Target, a flavodoxin-like domain-containing protein from Akkermansia: MEITIIYGTETGNSESLAQDARAKLTKLGHQAKVVDMEGMTVEQLKNAGTLLVITSTWGDGEPPTNAEALHQELKDSSEDLSEVSYAVFALGDEFYENFCQAGKDFDSFLECLKAQRLLPVVLSNGDHDDTFPEWVDAIAEKLS
Starting nanobody, numbered straight along the chain: EVQLVESGGGLVQAGGSLRLSCVASGIIDELKYQAWYRQPPGNERDWVATIDKSGTYYADSVKGRFTVSRDNAKNTLYLQMNSLEPEDTATYYCWDLRQIIWGQGTLVTVSS

Computed backbone of the complex, before any changes:
């Protein structure tokens, strides 16, 4: 399967998880690539095949800096993503308001553009060491 | 085959309480990430609460009113809902990440 893994991050955590997912999915025989959300457009997402979104939330529920443009473009878009399947993994910290809001936004925007949800959005609170590998395994199961 | 079965829904007046249960049947090695979602009439399924290895956490709209817990010996996930409001009216679903399954749902109706 062709798999496009996009990440939104301020401190590198989401990028590191994206690379881990790519490595695991490639070992399972998928064609997985990791792409920085910065500079990415909704038009490019139309050809993503399976789209995995890994993102943190910053500020008052805002996306990370590298995800801001794509977040806004998805919100405003009327593109048809019905050929895209997706899943979202959100990194959050319950100490702050608007827990995992960027990830929830991406999940909702993709649904509104007719993308096909593979899994409900998965939210993590601080410690993702156990949950993230389970999420990657769940995606691999859905694709097999 | 693993199945999730929710129960405990019903009609309750605003300010009331309900406790939902989600029983997992079948062989389950370890229950790591389980969550409650709800689907209000005419809307999408929304996240409510999660229990995982790190603890429990909640959507802002239910924080302080709802408590998720788990009895591993009974393979049962619980959602204690207190101070219920009409906007909590929804079908409540449990979700297990490892098994990649939803329950059939249990309806909660909160009247004013």
């Amino acid at each position: 399967m062709e798999i496009t893994i996009i990440y939104g991050t301020e401190t590198g955590n989401s990028e590191s998880l994206a690379q881990d997912a790519r490595a695991k999915l490639t070992k399972l025989g998928h064609q997985a690539k990791v792409v920085d959300m910065e500079g990415m457009t909704v038009e490019q997402l139309k050809n993503a095949g399976t789209l995995l979104v890994i993102t943190s939330t910053w500020g008052d529920g805002e996306p990370p800096t590298n995800a801001e443009a794509l977040h806004q473009e998805l919100k405003d878009s009327s593109e048809d993503l019905s050929e895209v399947s997706y899943a979202v993994f959100a990194l959050g910290d319950e100490f702050y308001e608007n827990f995992c809001q960027a990830g929830k936004d991406f999940d909702s925007f993709l649904e509104c553009l007719k993308a096909q949800r593979l899994l409900p959005v998965v939210l993590s609170n601080g410690d993702h060491d156990d949950t993230f590998p389970e999420w990657v395994d769940a995606i691999a199961e859905k694709l097999s | 085959e693993v199945q999730l079965v929710e129960s405990g829904g019903g009609l309750v007046q605003a300010g009331g309480s309900l406790r939902l249960s989600c029983v997992a049947s079948g062989i389950i090695d370890e229950l790591k990430y389980q969550a409650w979602y709800r689907q209000p009439p005419g809307n999408e399924r929304d996240w409510v609460a999660t229990i995982d290895k790190s603890g429990t956490y909640y959507a802002d709209s239910v924080k302080g009113r709802f408590t998720v817990s788990r009895d591993n010996a009974k393979n049962t996930l619980y959602l204690q809902m207190n101070s219920l409001e009409p906007e909590d009216t929804a079908t409540y679903y449990c979700w297990d990440l490892r098994q990649i399954i939803w329950g059939q749902g249990t309806l909660v109706t909160v009247s004013s």

Every structure and every verdict on binding below is computed from models of the nanobody on its target, not measured.

## Trial 1: D52->Q

Q: The reference is the starting nanobody. D52, in CDR2, only just reaches the target's T131. The mutation D52->Q swaps its negative charge for a neutral amide. How does it fare?

A: It is disfavored by the calculation, and the reference stays. The new Q52 side chain does hydrogen-bond to the backbone of the target's L123. But the binder's Y57 loses its own hydrogen bond to that backbone and its packing on L123, and bonds to N125 instead. The gain probably comes at the expense of Y57.

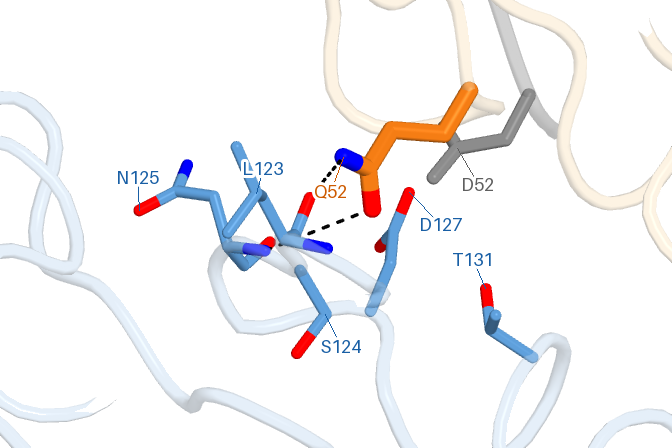
Close-up of D52->Q, with the old side chain in gray, the new one in orange and the target's residues, among them L123, N125 and T131, in blue. In every panel, a dashed line is a polar contact in that particular model; the description keeps to bonds found in a majority of the models.

## Trial 2: L97->F

Q: L97 sits in CDR3 and packs on the target's E134 and W135. What happens when L97->F puts an aromatic ring there?

A: The mutant ranks lower than the reference, which is kept. F97 touches more of the target than leucine does, adding V122, T131 and A138. Meanwhile the binder's I100 loses its packing on A138 and E141, and Y57 loses L123. A likely reading is that the larger ring takes up room its neighbors were using.

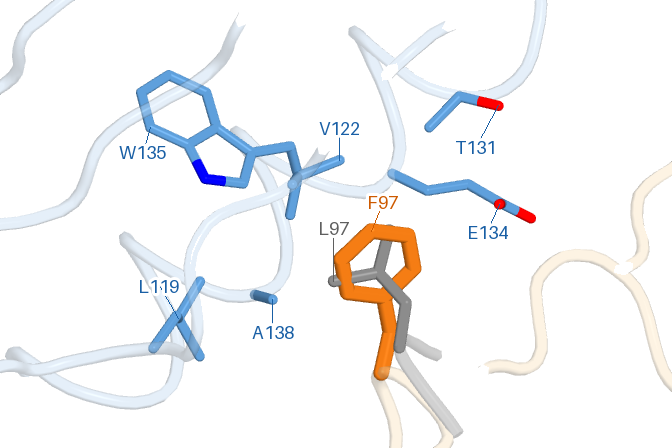
Close-up of L97->F beside the target's V122, T131, E134, W135 and A138.

## Trial 3: D52->G and Y57->W

Q: Two CDR2 mutations are made together. D52->G removes the side chain that only just reaches T131. Y57->W replaces a tyrosine that packs on the target's E94, F99, L123, S124 and N125 and hydrogen-bonds to the backbone of L123. Does the pair help?

A: The pair is computed to be unfavorable, so the reference does not change. G52 has no steady contact with the target. W57 keeps the hydrogen bond and most of the packing, trading E94 for D127. The contacts hardly explain the result, and the trial cannot say which mutation is to blame.

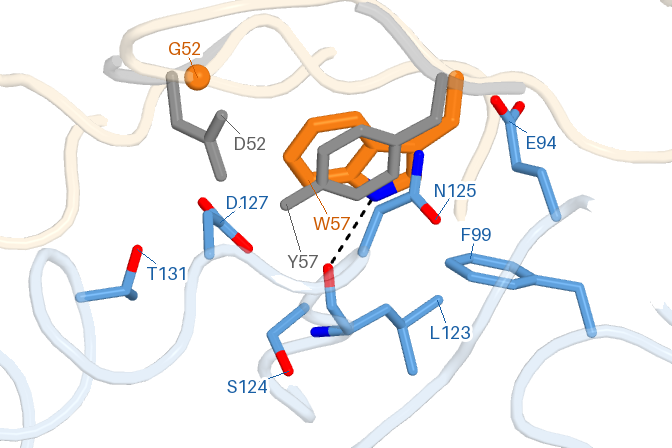
Close-up of Y57->W and D52->G near the target's E94, F99, L123, N125 and D127.

## Trial 4: Y33->I

Q: Y33, in CDR1, packs on the target's V122 and T131, and its side chain hydrogen-bonds to the backbone of L123. What does Y33->I do?

A: It ranks far lower, and the reference stands. The model does not place I33 reliably, so its contacts cannot be read. Isoleucine has neither an aromatic ring nor a hydroxyl, so it cannot replace the tyrosine's hydrogen bond, which may account for much of the loss.

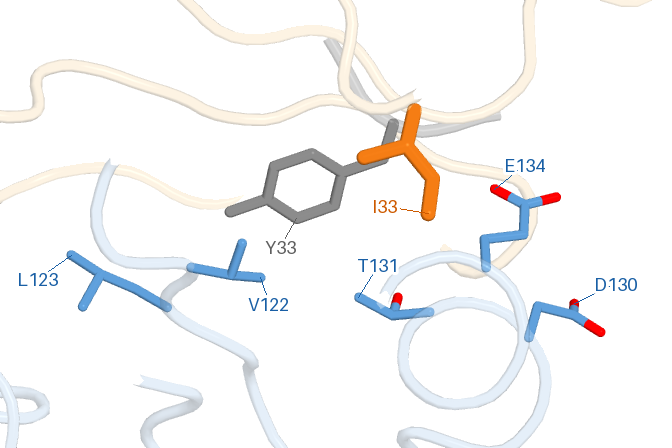
Close-up of Y33->I with the target's V122, L123, T131 and E134.

## Trial 5: Y33->F and I100->L

Q: Y33->F keeps the ring that packs on V122 and T131 but drops the hydroxyl. Alongside it, I100->L changes a CDR3 residue that packs on the target's A138, E141 and K142. How does the double mutant rank?

A: It is strongly disfavored by the calculation and is not carried forward. F33 still packs on V122 and T131, but the hydrogen bond to L123 is gone. L100 keeps A138 and E141 and loses K142. Elsewhere, the binder's E44 gives up its salt bridge with R117, and Y57 its packing on S124. The missing hydrogen bond is a plausible cause, though the two mutations cannot be separated here.

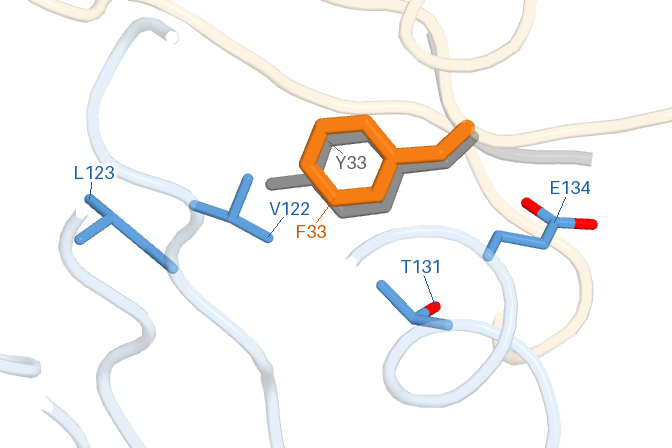
Close-up of Y33->F with the target's V122, L123, T131 and E134.

## Trial 6: R98->Y

Q: R98, in CDR3, makes only marginal contact with the target's E134. Is R98->Y an improvement?

A: The calculation puts it below the reference, which remains in place. Y98 finds no steady contact, and the binder's E44 now lies near the target's D107, a pairing of like charges. So little was in contact at position 98 that the contacts there do not explain the result.

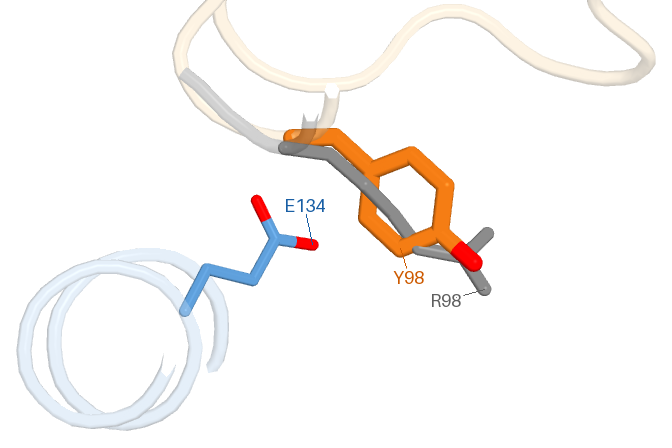
Close-up of R98->Y beside the target's E134.

## Trial 7: Y33->H

Q: Y33 is still the tyrosine that packs on V122 and T131 and bonds to the backbone of L123. Histidine is also a ring that can hydrogen-bond. Can Y33->H stand in?

A: The mutant ranks far below the reference and is dropped. H33 packs only on T131, without V122 or the bond to L123. The binder's E44 loses its salt bridge with R117, Y57 its packing on L123, and I100 its packing on A138, though the backbone of I100 gains a hydrogen bond to K142. Histidine's smaller ring probably cannot cover the same ground as tyrosine.

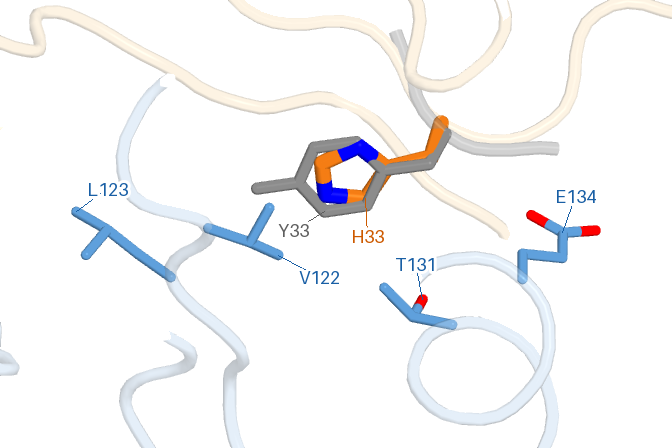
Close-up of Y33->H with the target's V122, L123, T131 and E134.

## Trial 8: S54->F

Q: S54, in CDR2, lies at the edge of contact with the target's N125 and D127. What does the much larger side chain of S54->F bring?

A: It is computed to be highly unfavorable, and the reference holds. F54 does pack on D127, but the binder's Y57 loses its packing on L123 and S124. A bulky, greasy ring is a poor partner for a charged aspartate, which may be part of the reason.

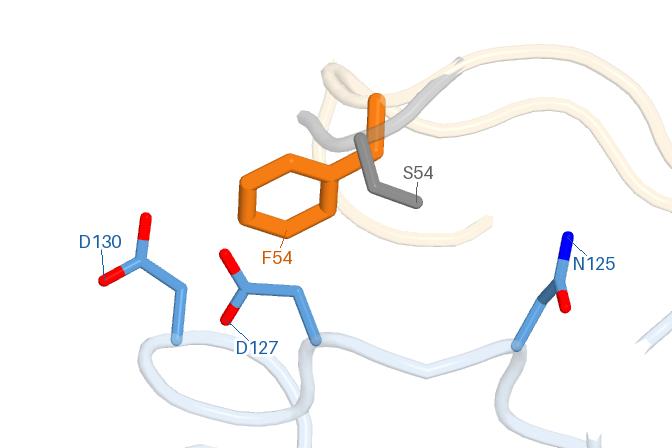
Close-up of S54->F near the target's N125, D127 and D130.

## Trial 9: S54->G and R98->A

Q: Two side chains with only marginal contacts are cut back together: S54, near N125 and D127, and R98, near E134. Where does the double mutant rank?

A: It ranks higher and becomes the new reference. G54 touches nothing steadily, while A98 packs on E134. The backbone of the binder's Y33 gains a hydrogen bond to E134, and L97 gains packing on V122. Against that, E44 loses both its packing on E111 and its salt bridge with R117. Smaller side chains may let the loops sit closer to the target, but the credit cannot be divided between the two mutations.

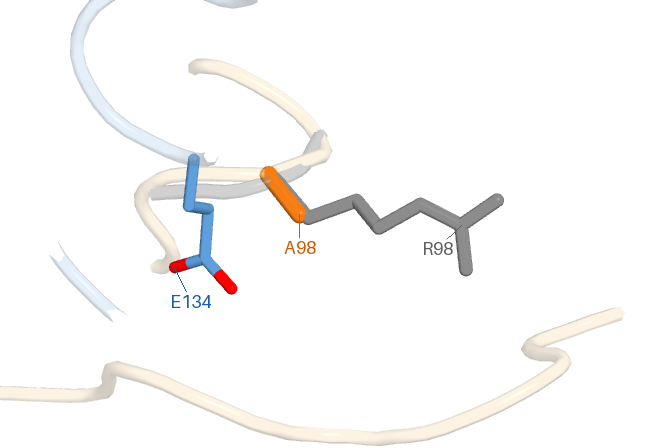
Close-up of R98->A beside the target's E134.

## Trial 10: W95->N

Q: W95, in CDR3, packs on the target's L119 and P120. What follows from W95->N?

A: The calculation disfavors it heavily, so the reference is unchanged. N95 has no reliably modeled position. Asparagine is small and polar, and it likely cannot replace the broad aromatic surface that tryptophan lays against a leucine and a proline.

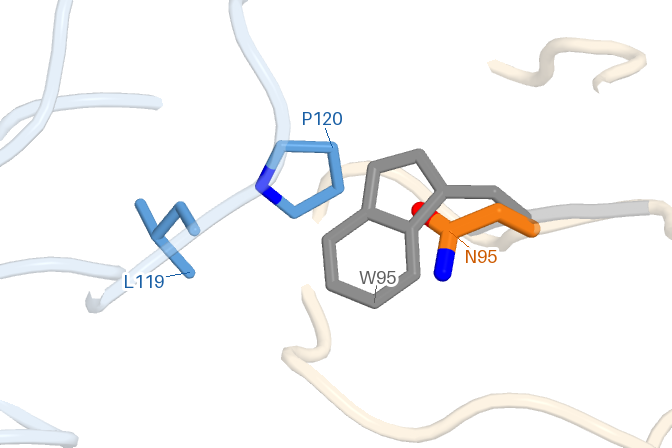
Close-up of W95->N, with the variant laid onto the earlier design's pose, beside the target's L119 and P120.

## Trial 11: T56->P

Q: T56, in CDR2, comes only marginally near the target's E94 and N125. How does T56->P score?

A: It is favored by the calculation, and the mutant is the reference from here on. P56 makes no more contact than threonine did, just brushing E94. The contacts therefore do not explain the gain.

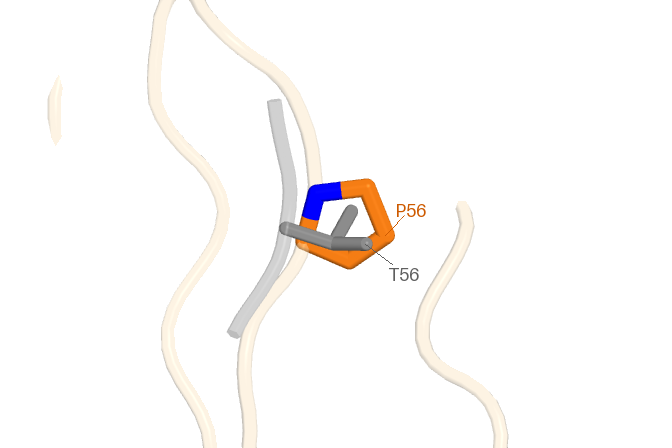
Close-up of T56->P, with no target residue close enough to be drawn.

## Trial 12: K32->G

Q: K32, in CDR1, packs on the target's E134. What is lost when K32->G removes the whole side chain?

A: Almost nothing, by the calculation: the mutant ranks level with the reference, which keeps its lysine. G32 is only marginally in contact with E134, and the binder's D96 now sits near that glutamate, like charge facing like. The lysine's contact seems to contribute little on balance.

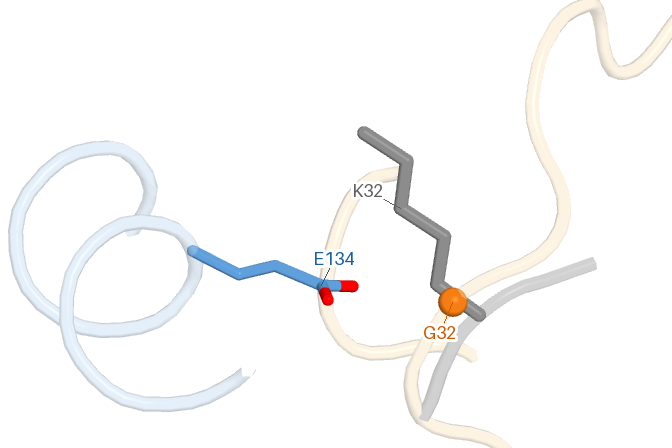
Close-up of K32->G beside the target's E134.

## Trial 13: Y33->M

Q: In the current reference, Y33 packs on V122 and T131, its side chain bonds to the backbone of L123, and its own backbone bonds to E134. Can the flexible, greasy side chain of Y33->M do the job?

A: It is computed to be unfavorable, and the tyrosine stays. M33 keeps the packing on T131 and the backbone bond to E134, but loses V122 and the bond to L123. Methionine has no hydroxyl to offer, which fits the drop.

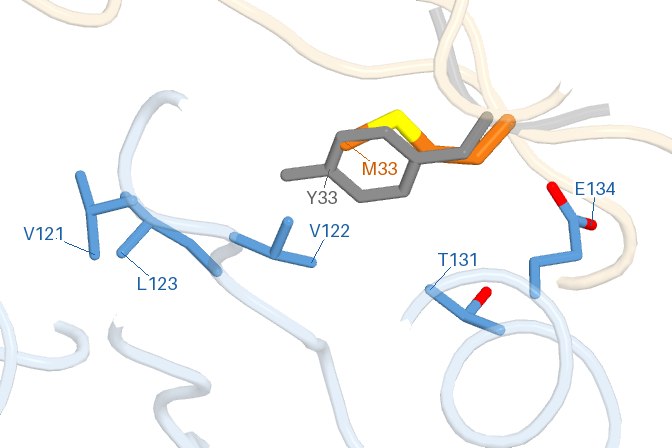
Close-up of Y33->M with the target's V122, L123, T131 and E134.

## Trial 14: I100->L

Q: I100 packs on the target's A138, E141 and K142. Here I100->L is made on its own. Does this near-equal swap matter?

A: It does: the mutant ranks lower, and isoleucine is retained. L100 packs on the same three residues, so the contacts do not show why. The two side chains are equal in size and differ only in shape, and a poorer fit is possible.

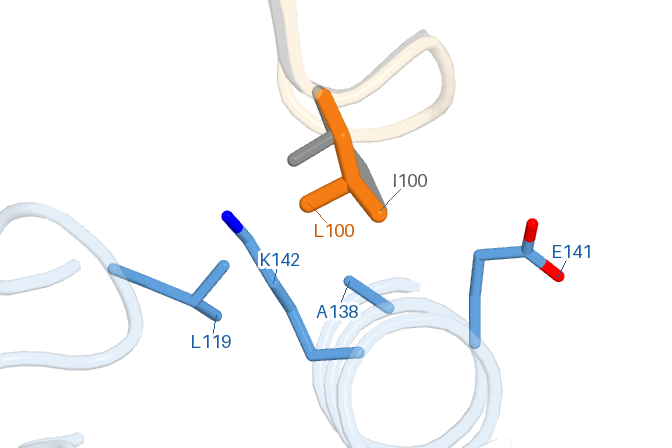
Close-up of I100->L with the target's A138, E141 and K142.

## Trial 15: A98->L

Q: A98, which arrived with the double mutation, packs on E134 and hydrogen-bonds to it through its backbone. What does the larger A98->L do?

A: It falls far below the reference and goes no further. L98 still packs on E134, but the backbone hydrogen bond is lost. The extra greasy bulk probably suits a charged glutamate badly and may push the loop out of place.

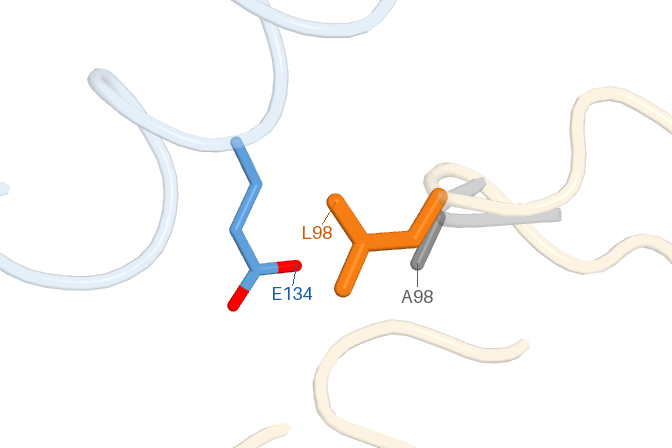
Close-up of A98->L beside the target's E134.

## Trial 16: D29->K

Q: D29, in CDR1, has no steady contact with the target. What does D29->K, which reverses its charge, change?

A: It is computed to be favorable, and the lysine joins the reference. K29 forms a salt bridge with the target's E141, while the binder's Y37 loses its packing on P120. The attraction between opposite charges is the likely source of the gain.

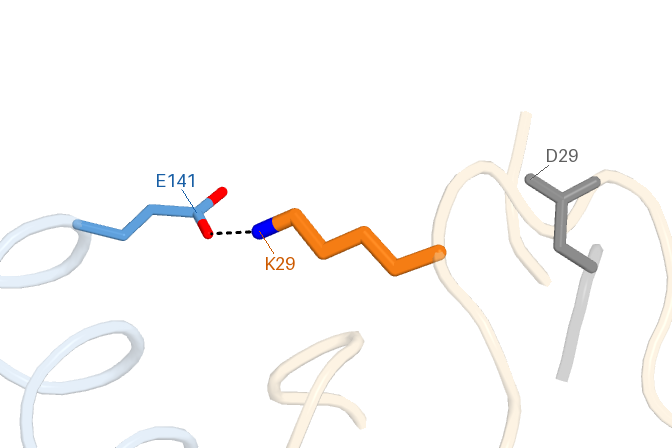
Close-up of D29->K, with the old binder laid onto the new pose, beside the target's E141.

## Trial 17: K29->A

Q: K29 now holds a salt bridge with E141. How does the design rank if K29->A takes the charge away?

A: Lower than the reference, so K29 remains. A29 has no steady contact with the target. The drop fits the idea that the salt bridge matters in the model.

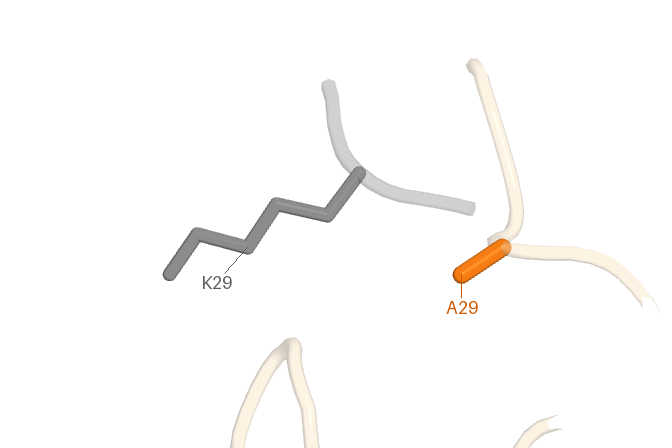
Close-up of K29->A, with the old binder laid onto the new pose and no target residue close enough to be drawn.

## The design that results

The overall best is the last reference, which carries D29->K, S54->G, T56->P and R98->A. It is predicted to bind far better than the starting nanobody.

Final nanobody: EVQLVESGGGLVQAGGSLRLSCVASGIIKELKYQAWYRQPPGNERDWVATIDKGGPYYADSVKGRFTVSRDNAKNTLYLQMNSLEPEDTATYYCWDLAQIIWGQGTLVTVSS

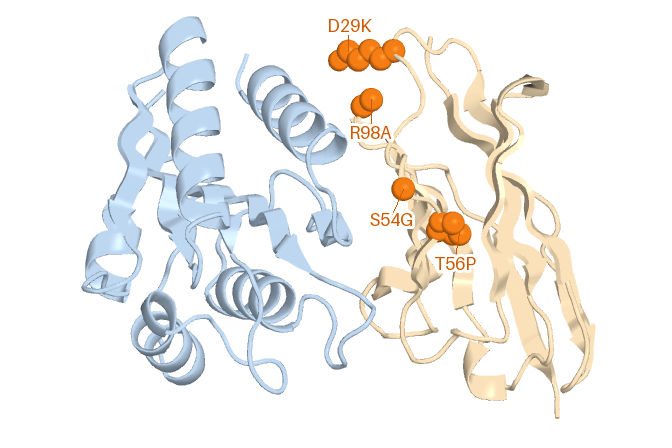
The whole final complex, with the target in pale blue, the binder in pale orange and the side chains that differ from the start as orange spheres.

## What this target wants from a binder

The predictions favor a tyrosine at position 33, where the ring packs on V122 and T131 and the side chain bonds to the backbone of L123. Isoleucine, histidine and methionine all rank lower there, as does phenylalanine, though that was tried only alongside I100->L.

CDR3 supplies the greasy contacts. Position 95 wants a broad aromatic side chain against L119 and P120, not a small polar one. Leucine is preferred to phenylalanine at 97, and isoleucine to leucine at 100.

The target's acidic residues reward a well-placed positive charge: K29 pairs with E141 in the model, and losing it costs rank. K53 and K63 make similar salt bridges with D130 and E94 but were never varied. Not every lysine counts, since K32 can become glycine with little change.

Y57 touches much of the stretch from L123 to N125 and looks worth protecting, though its only replacement came paired with D52->G.

What to avoid is bulk at the margins. Phenylalanine at 54 and leucine at 98 are strongly disfavored, while glycine and alanine there rank well as a pair. Proline at 56 is also favored, for reasons the contacts do not reveal.